# Fitting an antibody to the aromatic face of a cold shock protein

The major cold shock protein posed a mixed chemical problem. Exposed aromatic rings lay beside loops rich in lysine and glutamate, so a binder had to cover a greasy surface while accommodating both kinds of charge.

The target sequence: MAQGTVKWFNAEKGFGFITQENGSDVFAHFSEIQSDGYKSLDEGQKVEFDVTDGQRGPQASNITKLA

The starting antibody Fv: VH: QVQLVQSGAEVKKPGSSVKVSCKASGGSIRYQTISWVRQAPGQGLEWMGWIFPTRGLTNYAQKFQGRVIITADESSNTAYMELNSLKSEDTAVYYCAKDLGEGTGGSSSTYFSALDIWGQGTMVTVSS VL: DIVLTQTPLSLPVSLGDQASISCRSSQSLVYGKGINYLHWYLQKPGQSPKLLIYKVSNRASGVPDRFSGSGSGTDFTLKISRVEAEDLGVYFCSQEVWGLPETFGAGTKLELK

Predicted starting complex, target first:
Amino acid sequence: MAQGTVKWFNAEKGFGFITQENGSDVFAHFSEIQSDGYKSLDEGQKVEFDVTDGQRGPQASNITKLA
Amino acid sequence: QVQLVQSGAEVKKPGSSVKVSCKASGGSIRYQTISWVRQAPGQGLEWMGWIFPTRGLTNYAQKFQGRVIITADESSNTAYMELNSLKSEDTAVYYCAKDLGEGTGGSSSTYFSALDIWGQGTMVTVSS
Amino acid sequence: DIVLTQTPLSLPVSLGDQASISCRSSQSLVYGKGINYLHWYLQKPGQSPKLLIYKVSNRASGVPDRFSGSGSGTDFTLKISRVEAEDLGVYFCSQEVWGLPETFGAGTKLELK
Repeated sequence: MAQGTVKWFNAEKGFGFITQENGSDVFAHFSEIQSDGYKSLDEGQKVEFDVTDGQRGPQASNITKLA
Repeated sequence: QVQLVQSGAEVKKPGSSVKVSCKASGGSIRYQTISWVRQAPGQGLEWMGWIFPTRGLTNYAQKFQGRVIITADESSNTAYMELNSLKSEDTAVYYCAKDLGEGTGGSSSTYFSALDIWGQGTMVTVSS
Repeated sequence: DIVLTQTPLSLPVSLGDQASISCRSSQSLVYGKGINYLHWYLQKPGQSPKLLIYKVSNRASGVPDRFSGSGSGTDFTLKISRVEAEDLGVYFCSQEVWGLPETFGAGTKLELK
């Protein structure tokens, strides 16, 4: 489980990046957002997630918004 | 200021393929979504798909799934759209366009899927 | 897919007229924090489309203030307070929602009477 802050997220195309606590960025896709409604993130939103290896770098999975 | 310059017009036979290039200048495509939109003569605009180059993430309209391949080469700052198994109905002007704003991590972002900068268009004529 | 229905399809005007173009979506375009993802483009004869208005009411760089957009949910309007010759062409509305492809309205041709 990692934590980070949403760097940016394109709500129309459903992807963006999260800056981890260690300063590195991870890719975020809307399909990994744990939400019942429209799956989106806001810049500055604190989140919790797992980091997995993707072909083009680290990716976030099981993304949960934190208070 | 970003500019998108596309490759020249092409005349193709049915069943062949076409690959249209879209070279960006004045800014990197690395964090920019590049979309492809076509317009048949006398018709409206039809979205084909987009690419986010740094992740190779693509999304294709269902109509073109299996026939379209959208790629990008960050080193040459160029996006490509390849359309296979051409039919006469594919005769159109093909446009590349980029989203409004920058996808870089430097600023609080203004990422919108409004297509801000358009290429000049590439006429592809499919005739027997 | 989300269907965008534009009315009218043809809008004959005299220079100096006010013009109003409607775009109606088949479902609400209000997502997340109430943001409507509806955009407007102008395509002049022989040219590429150009962005006029993004997210309902925001004018793109260099777009004159005689252009304004309004609406929410399913009903959207583009207005031109005083039509000039350079405004003639075809106007398209568009939208994109993740998981679905971007769609365009069929276009509204603004033309001289």

Every structure and binding outcome described here was computed, and none was measured. Each candidate was compared with the parent, the best design up to that point. Binder residues are marked heavy or light, and all others belong to the target. Numbering runs sequentially along each chain and follows no antibody scheme.

## The aromatic face and its neighboring loop

For heavy L57F with heavy G105S, the predicted verdict on binding was strongly unfavorable. Heavy L57 had rested against F15 and H29, whereas heavy G105 only grazed K7. A phenyl ring may have crowded the leucine's space, but the candidate gave no reliable pose in which to check this.

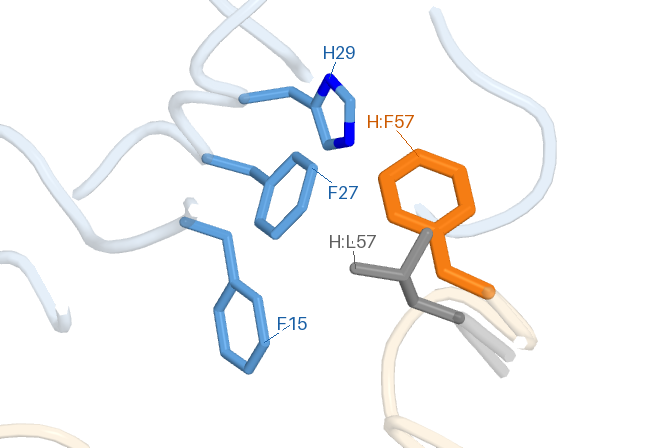
Heavy L57F is shown near F15, F27 and H29, with the old side chain gray, the new one orange and target residues blue. Only one of the repeated predictions is pictured each time, with dashes for its possible hydrogen bonds; a bond that most other predictions lack is treated as absent in the text.

Put simply, heavy W50F, light Y37F and light V97T were predicted to make the binder hold far less tightly. In the parent, heavy W50 covered K13 and F15, light Y37 met E12, and light V97 met Y38. A smaller ring or a more polar side chain could have weakened this packing, though no dependable complex emerged.

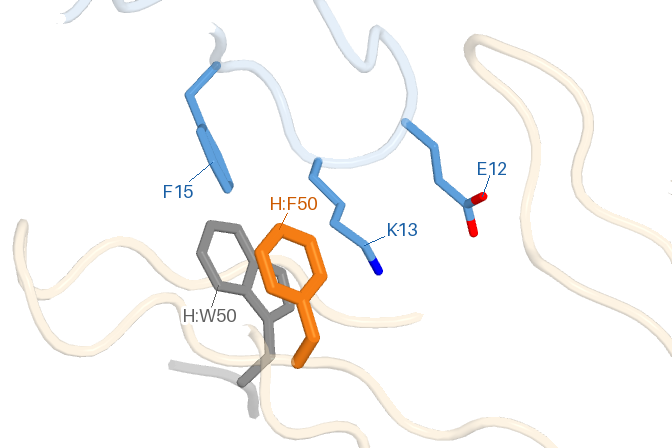
Heavy W50F is shown with E12, K13 and F15.

Against the parent, the candidate carrying heavy R55Q, heavy T110Y and light W98Q was computed to bind better. Heavy R55 had hydrogen-bonded to the backbone of R56, G57 and P58. The glutamine bonded to Q59 instead and stayed against F27. Light Q98 gave up the tryptophan's contacts with Y38, kept bonds to the E12 and K39 backbone, and added one to that of A11, suggesting that a slim amide suited these loops. Heavy Y110 made no consistent contact, and light H39 lost its bond to E12. All three edits were carried forward, their separate contributions unknown.

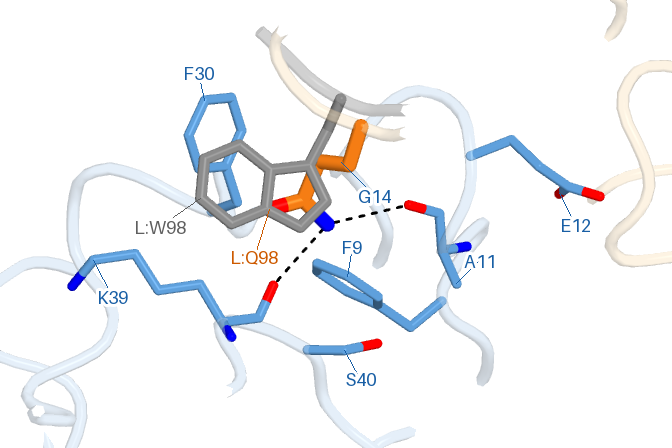
Light W98Q is shown among A11, E12, G14, F30 and K39.

The heavy W50Y and light E96W candidate showed poorer predicted binding. Heavy Y50 still met K13 and F15, while light W96 lay against E12 and K13 without the glutamate's salt bridge to K13. Light H39 regained its bond to E12, but heavy G103 lost a backbone bond to W8. Either new ring might have fitted less well around the lysine.

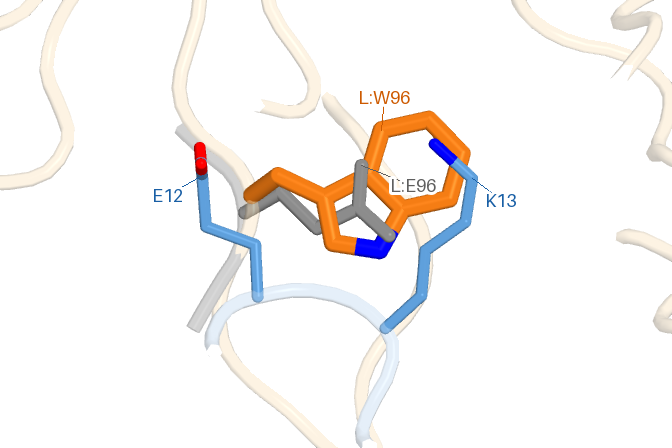
Light E96W is shown beside E12 and K13.

The modelled outcome of heavy L57T with light Y31E was a large loss of binding. Heavy L57 had covered F15 and H29, and light Y31 had leaned on Y38. Both edits put polar groups where target rings had been covered, a plausible cost, although the candidate could not be placed with confidence.

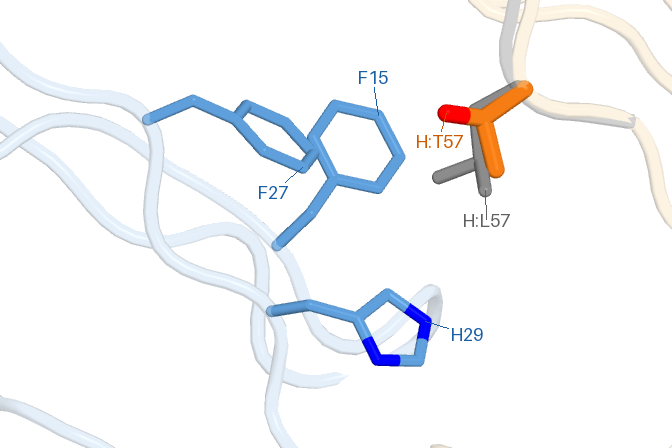
Heavy L57T is laid onto the parent's pose near F15, F27 and H29.

## The flanks at W8 and Y38

For heavy G106R, heavy S107G and heavy Y111D, the computed verdict was roughly neutral, and the parent stayed. Heavy R106 only brushed K7, heavy G107 lost the serine's bonds to E43, and heavy D111 gave up the tyrosine's packing against W8 and N10. Bonds to Q59 and W8 also disappeared elsewhere. The contacts did not explain why this cost so little.

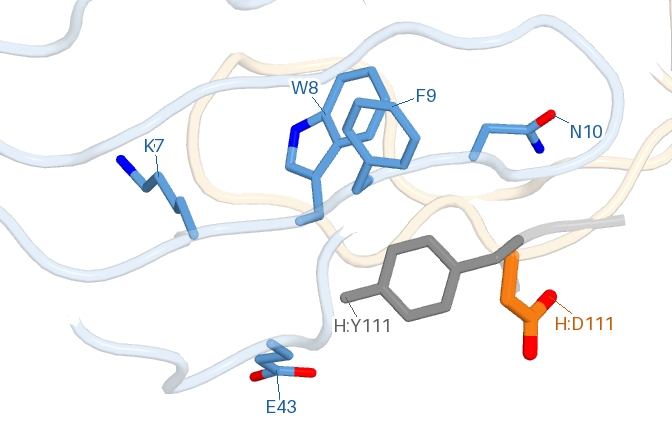
Heavy Y111D is shown with K7, W8, N10 and E43.

Heavy G103D, heavy Y111W and light Q98P together were expected to loosen the binder's hold. Heavy G103 and heavy Y111 had both engaged W8, and light Q98 had paired backbone to backbone with E12. Proline lacks both a backbone NH and a side-chain amide, so it may have undone the glutamine's bonds, but no trustworthy pose confirmed this.

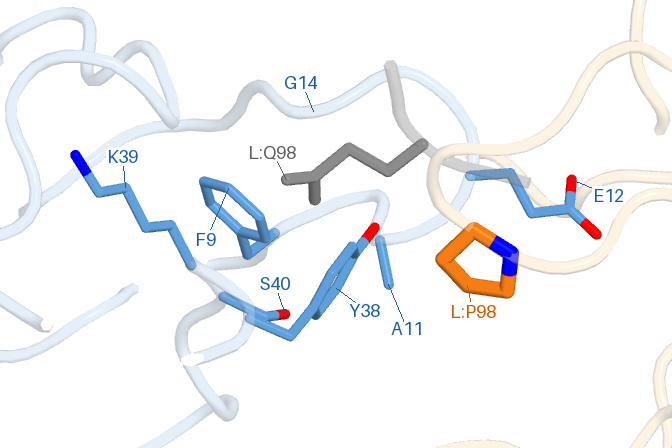
Light Q98P is shown near A11, E12, Y38 and K39.

Compared with the parent, light Y31L with light Y37F came out ahead in predicted binding. Light L31 kept the contact with Y38 and also reached E12, while light F37 stayed against E12 without its hydroxyl. Hydrogen bonds appeared from light H39 to E12, light Q98 to Y38 and heavy S108 to E43, although heavy G103 lost its bond to W8. The trimmer side chains perhaps let the loops settle together. Both edits entered the parent, so light Y37F, earlier part of a losing trio, was acceptable in this company.

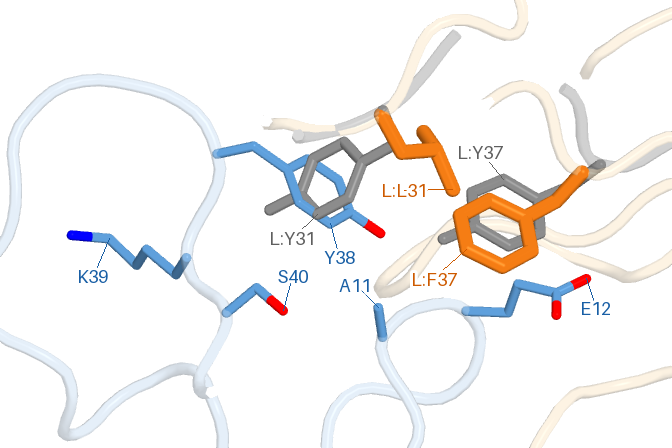
Light Y31L and light Y37F are shown with A11, E12, Y38 and K39.

## Around E12 and K13

The candidate with heavy Y31R, heavy G56L and light E96D showed much poorer modelled binding. Heavy Y31 had covered F17, heavy G56 had skimmed R56, and light E96 had formed a salt bridge with K13. With no reliable pose, the lost ring, the added bulk and the shortened acid all remained possible causes.

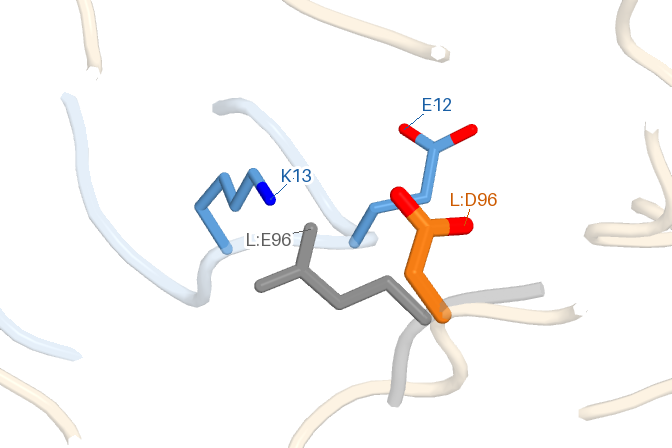
Light E96D is shown next to E12 and K13.

The predicted result of heavy S108K, heavy S113E and light G99F was a steep drop in binding. Heavy S108 had bonded to E43, heavy S113 had bonded to E12 and K13, and light G99 had just reached F30. No convincing complex formed. Larger residues may not have fitted, and the new glutamate could have repelled E12.

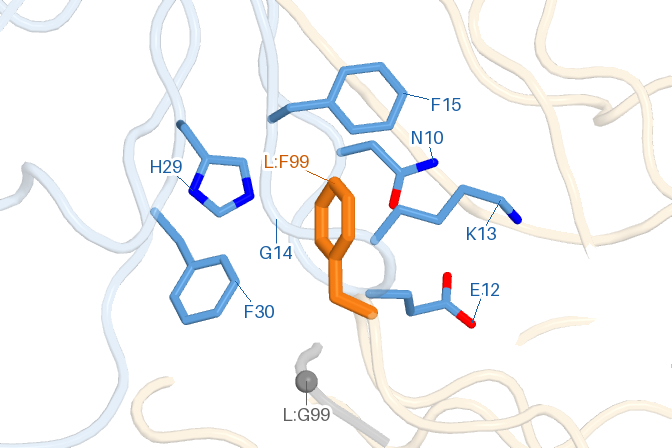
Light G99F is laid onto the parent's pose near K13, G14, F15 and F30.

On heavy G106A with light L31G, the prediction was strongly unfavorable. Heavy A106 lost only a glancing contact with E43, but light G31 gave up packing against both E12 and Y38. Light Q98 also lost its backbone bond to Y38, while light E102 gained a salt bridge to K13. Removing the leucine seemed the likelier cause, though it was not tested alone.

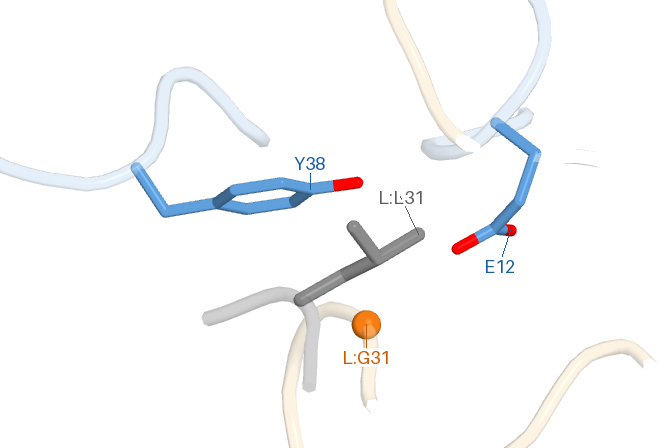
Light L31G is shown with E12 and Y38.

In short, heavy Y111R with light E96I was predicted to leave binding about as it was, and neither edit was kept. Heavy R111 lay against W8, as the tyrosine had, and also reached N10. Light I96 touched E12 and lost the salt bridge to K13, but light E102 formed one instead. That exchange may have made the original acid dispensable here.

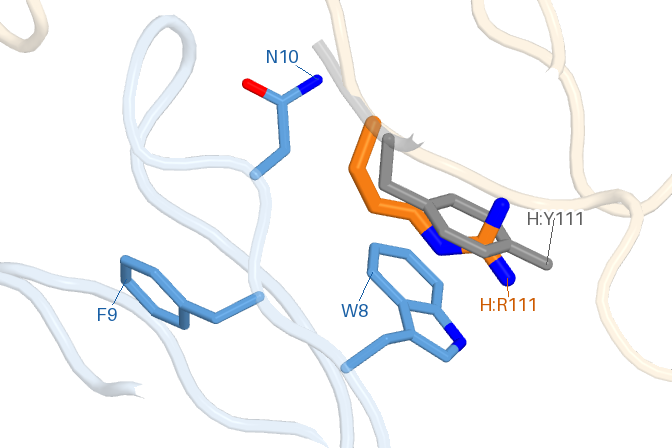
Heavy Y111R is shown beside W8, F9 and N10.

## From the central rings to E43

The heavy F52I, heavy L57V and light G99M candidate showed far weaker computed binding. Heavy F52 had spanned W8, F15, F17 and F27, with heavy L57 also on F15 and light G99 close to F30. Isoleucine probably could not replace a ring among so many aromatic partners, but without a credible pose the other edits could not be cleared.

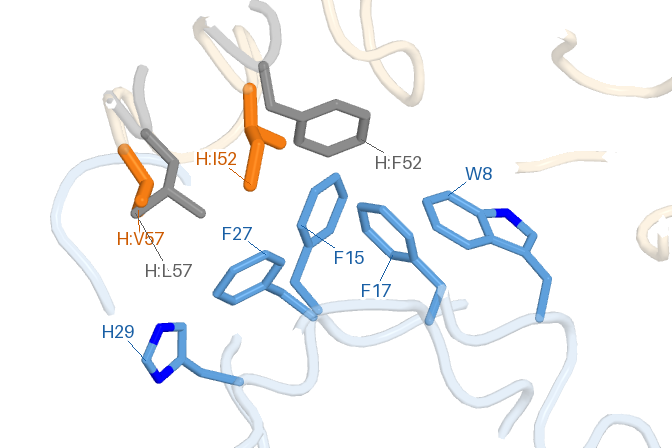
Heavy F52I and heavy L57V are shown with W8, F15, F17, F27 and H29.

The expected effect of heavy W50L with heavy S113R was a large loss of binding. Both original residues had contacted K13, the tryptophan by packing and the serine by a hydrogen bond. Leucine offered less surface, and arginine brought bulk and positive charge toward the lysine. Either could have mattered, and the pose remained uncertain.

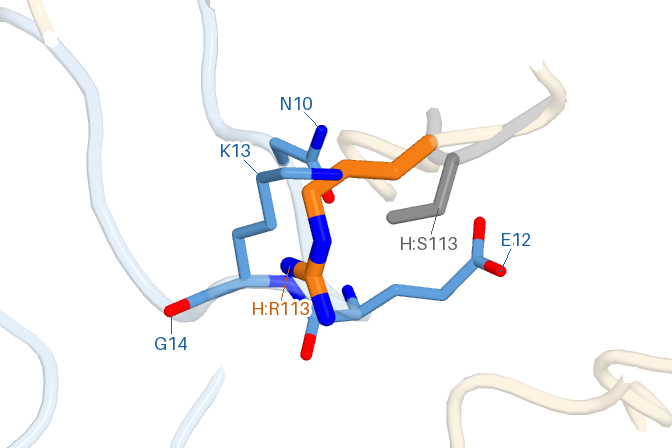
Heavy S113R is laid onto the parent's pose near N10, E12, K13 and G14.

For heavy Y31L, light L31I and light V97S, the modelled verdict was sharply unfavorable. Heavy L31 lost hold of F17, light I31 kept Y38 but lost E12, and light S97 no longer lay against Y38. Heavy S113 also lost its bond to K13, and light E96 sat near the like charge of E12. Thinner coverage of the target's rings plausibly contributed.

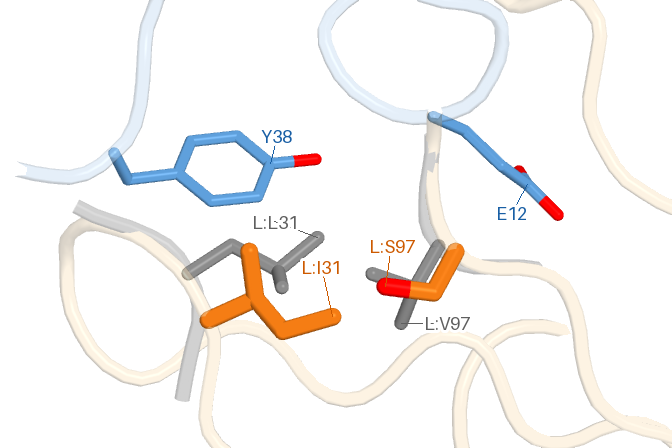
Light L31I and light V97S are shown with E12 and Y38.

Put simply, heavy T54I with heavy S109R was predicted to tighten binding. Heavy S109 had made no lasting contact, whereas the longer arginine lay against E43 and formed a salt bridge, as heavy S108 lost its bond there. Heavy I54 brushed R56, like the threonine, and also F17. The charge pair was the more evident explanation, although neither edit was isolated. Both were kept.

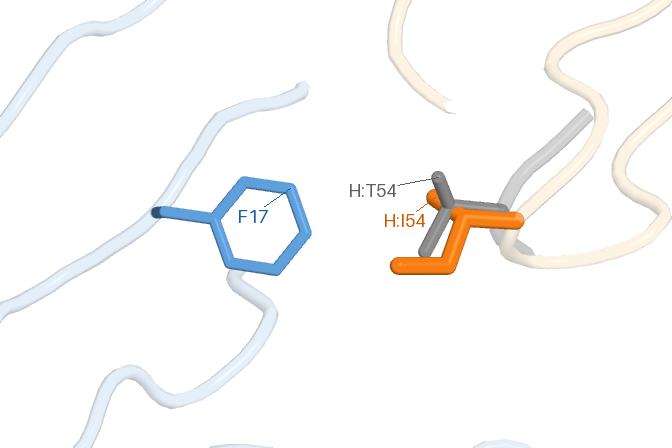
Heavy T54I is shown near F17.

## The whole interface

The best design combined heavy T54I, heavy R55Q, heavy S109R and heavy T110Y with light Y31L, light Y37F and light W98Q. It was predicted to bind far better than the start, with moderate confidence in its modelled interface.

Its sequence: VH: QVQLVQSGAEVKKPGSSVKVSCKASGGSIRYQTISWVRQAPGQGLEWMGWIFPIQGLTNYAQKFQGRVIITADESSNTAYMELNSLKSEDTAVYYCAKDLGEGTGGSSRYYFSALDIWGQGTMVTVSS VL: DIVLTQTPLSLPVSLGDQASISCRSSQSLVLGKGINFLHWYLQKPGQSPKLLIYKVSNRASGVPDRFSGSGSGTDFTLKISRVEAEDLGVYFCSQEVQGLPETFGAGTKLELK

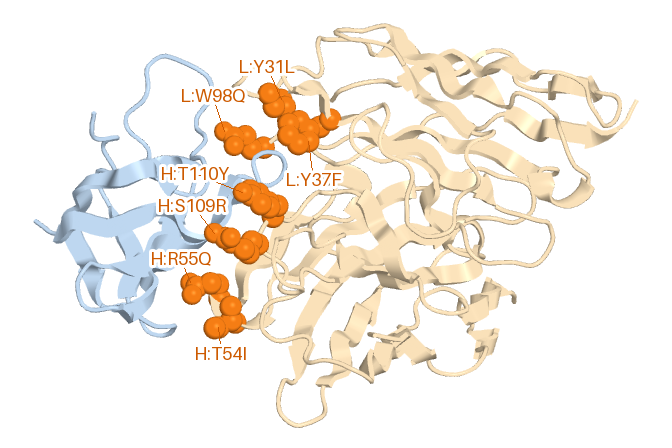
The final complex is shown with the target pale blue, the binder pale orange and side chains that differ from the start as orange spheres.

The predictions favored hydrophobic cover for the target's rings: aromatics at heavy 31, heavy 50 and heavy 52, leucine at heavy 57, and light L31 and light V97 against Y38. Around E12 and K13, they favored a small hydrogen-bonding residue at heavy 113, a ring at light 37 and acidic partners for the lysine, such as heavy D99. Glutamines at heavy 55 and light 98 supplied hydrogen bonds, while heavy R109 and light K33 paired with E43 and D42. Heavy 111 appeared comparatively tolerant.

Because edits always came in groups, the warnings were less specific. The predictions disfavored combinations that shrank the central aromatics, replaced heavy L57, stripped packing from Y38, put proline at light 98, or enlarged heavy S113 or light G99.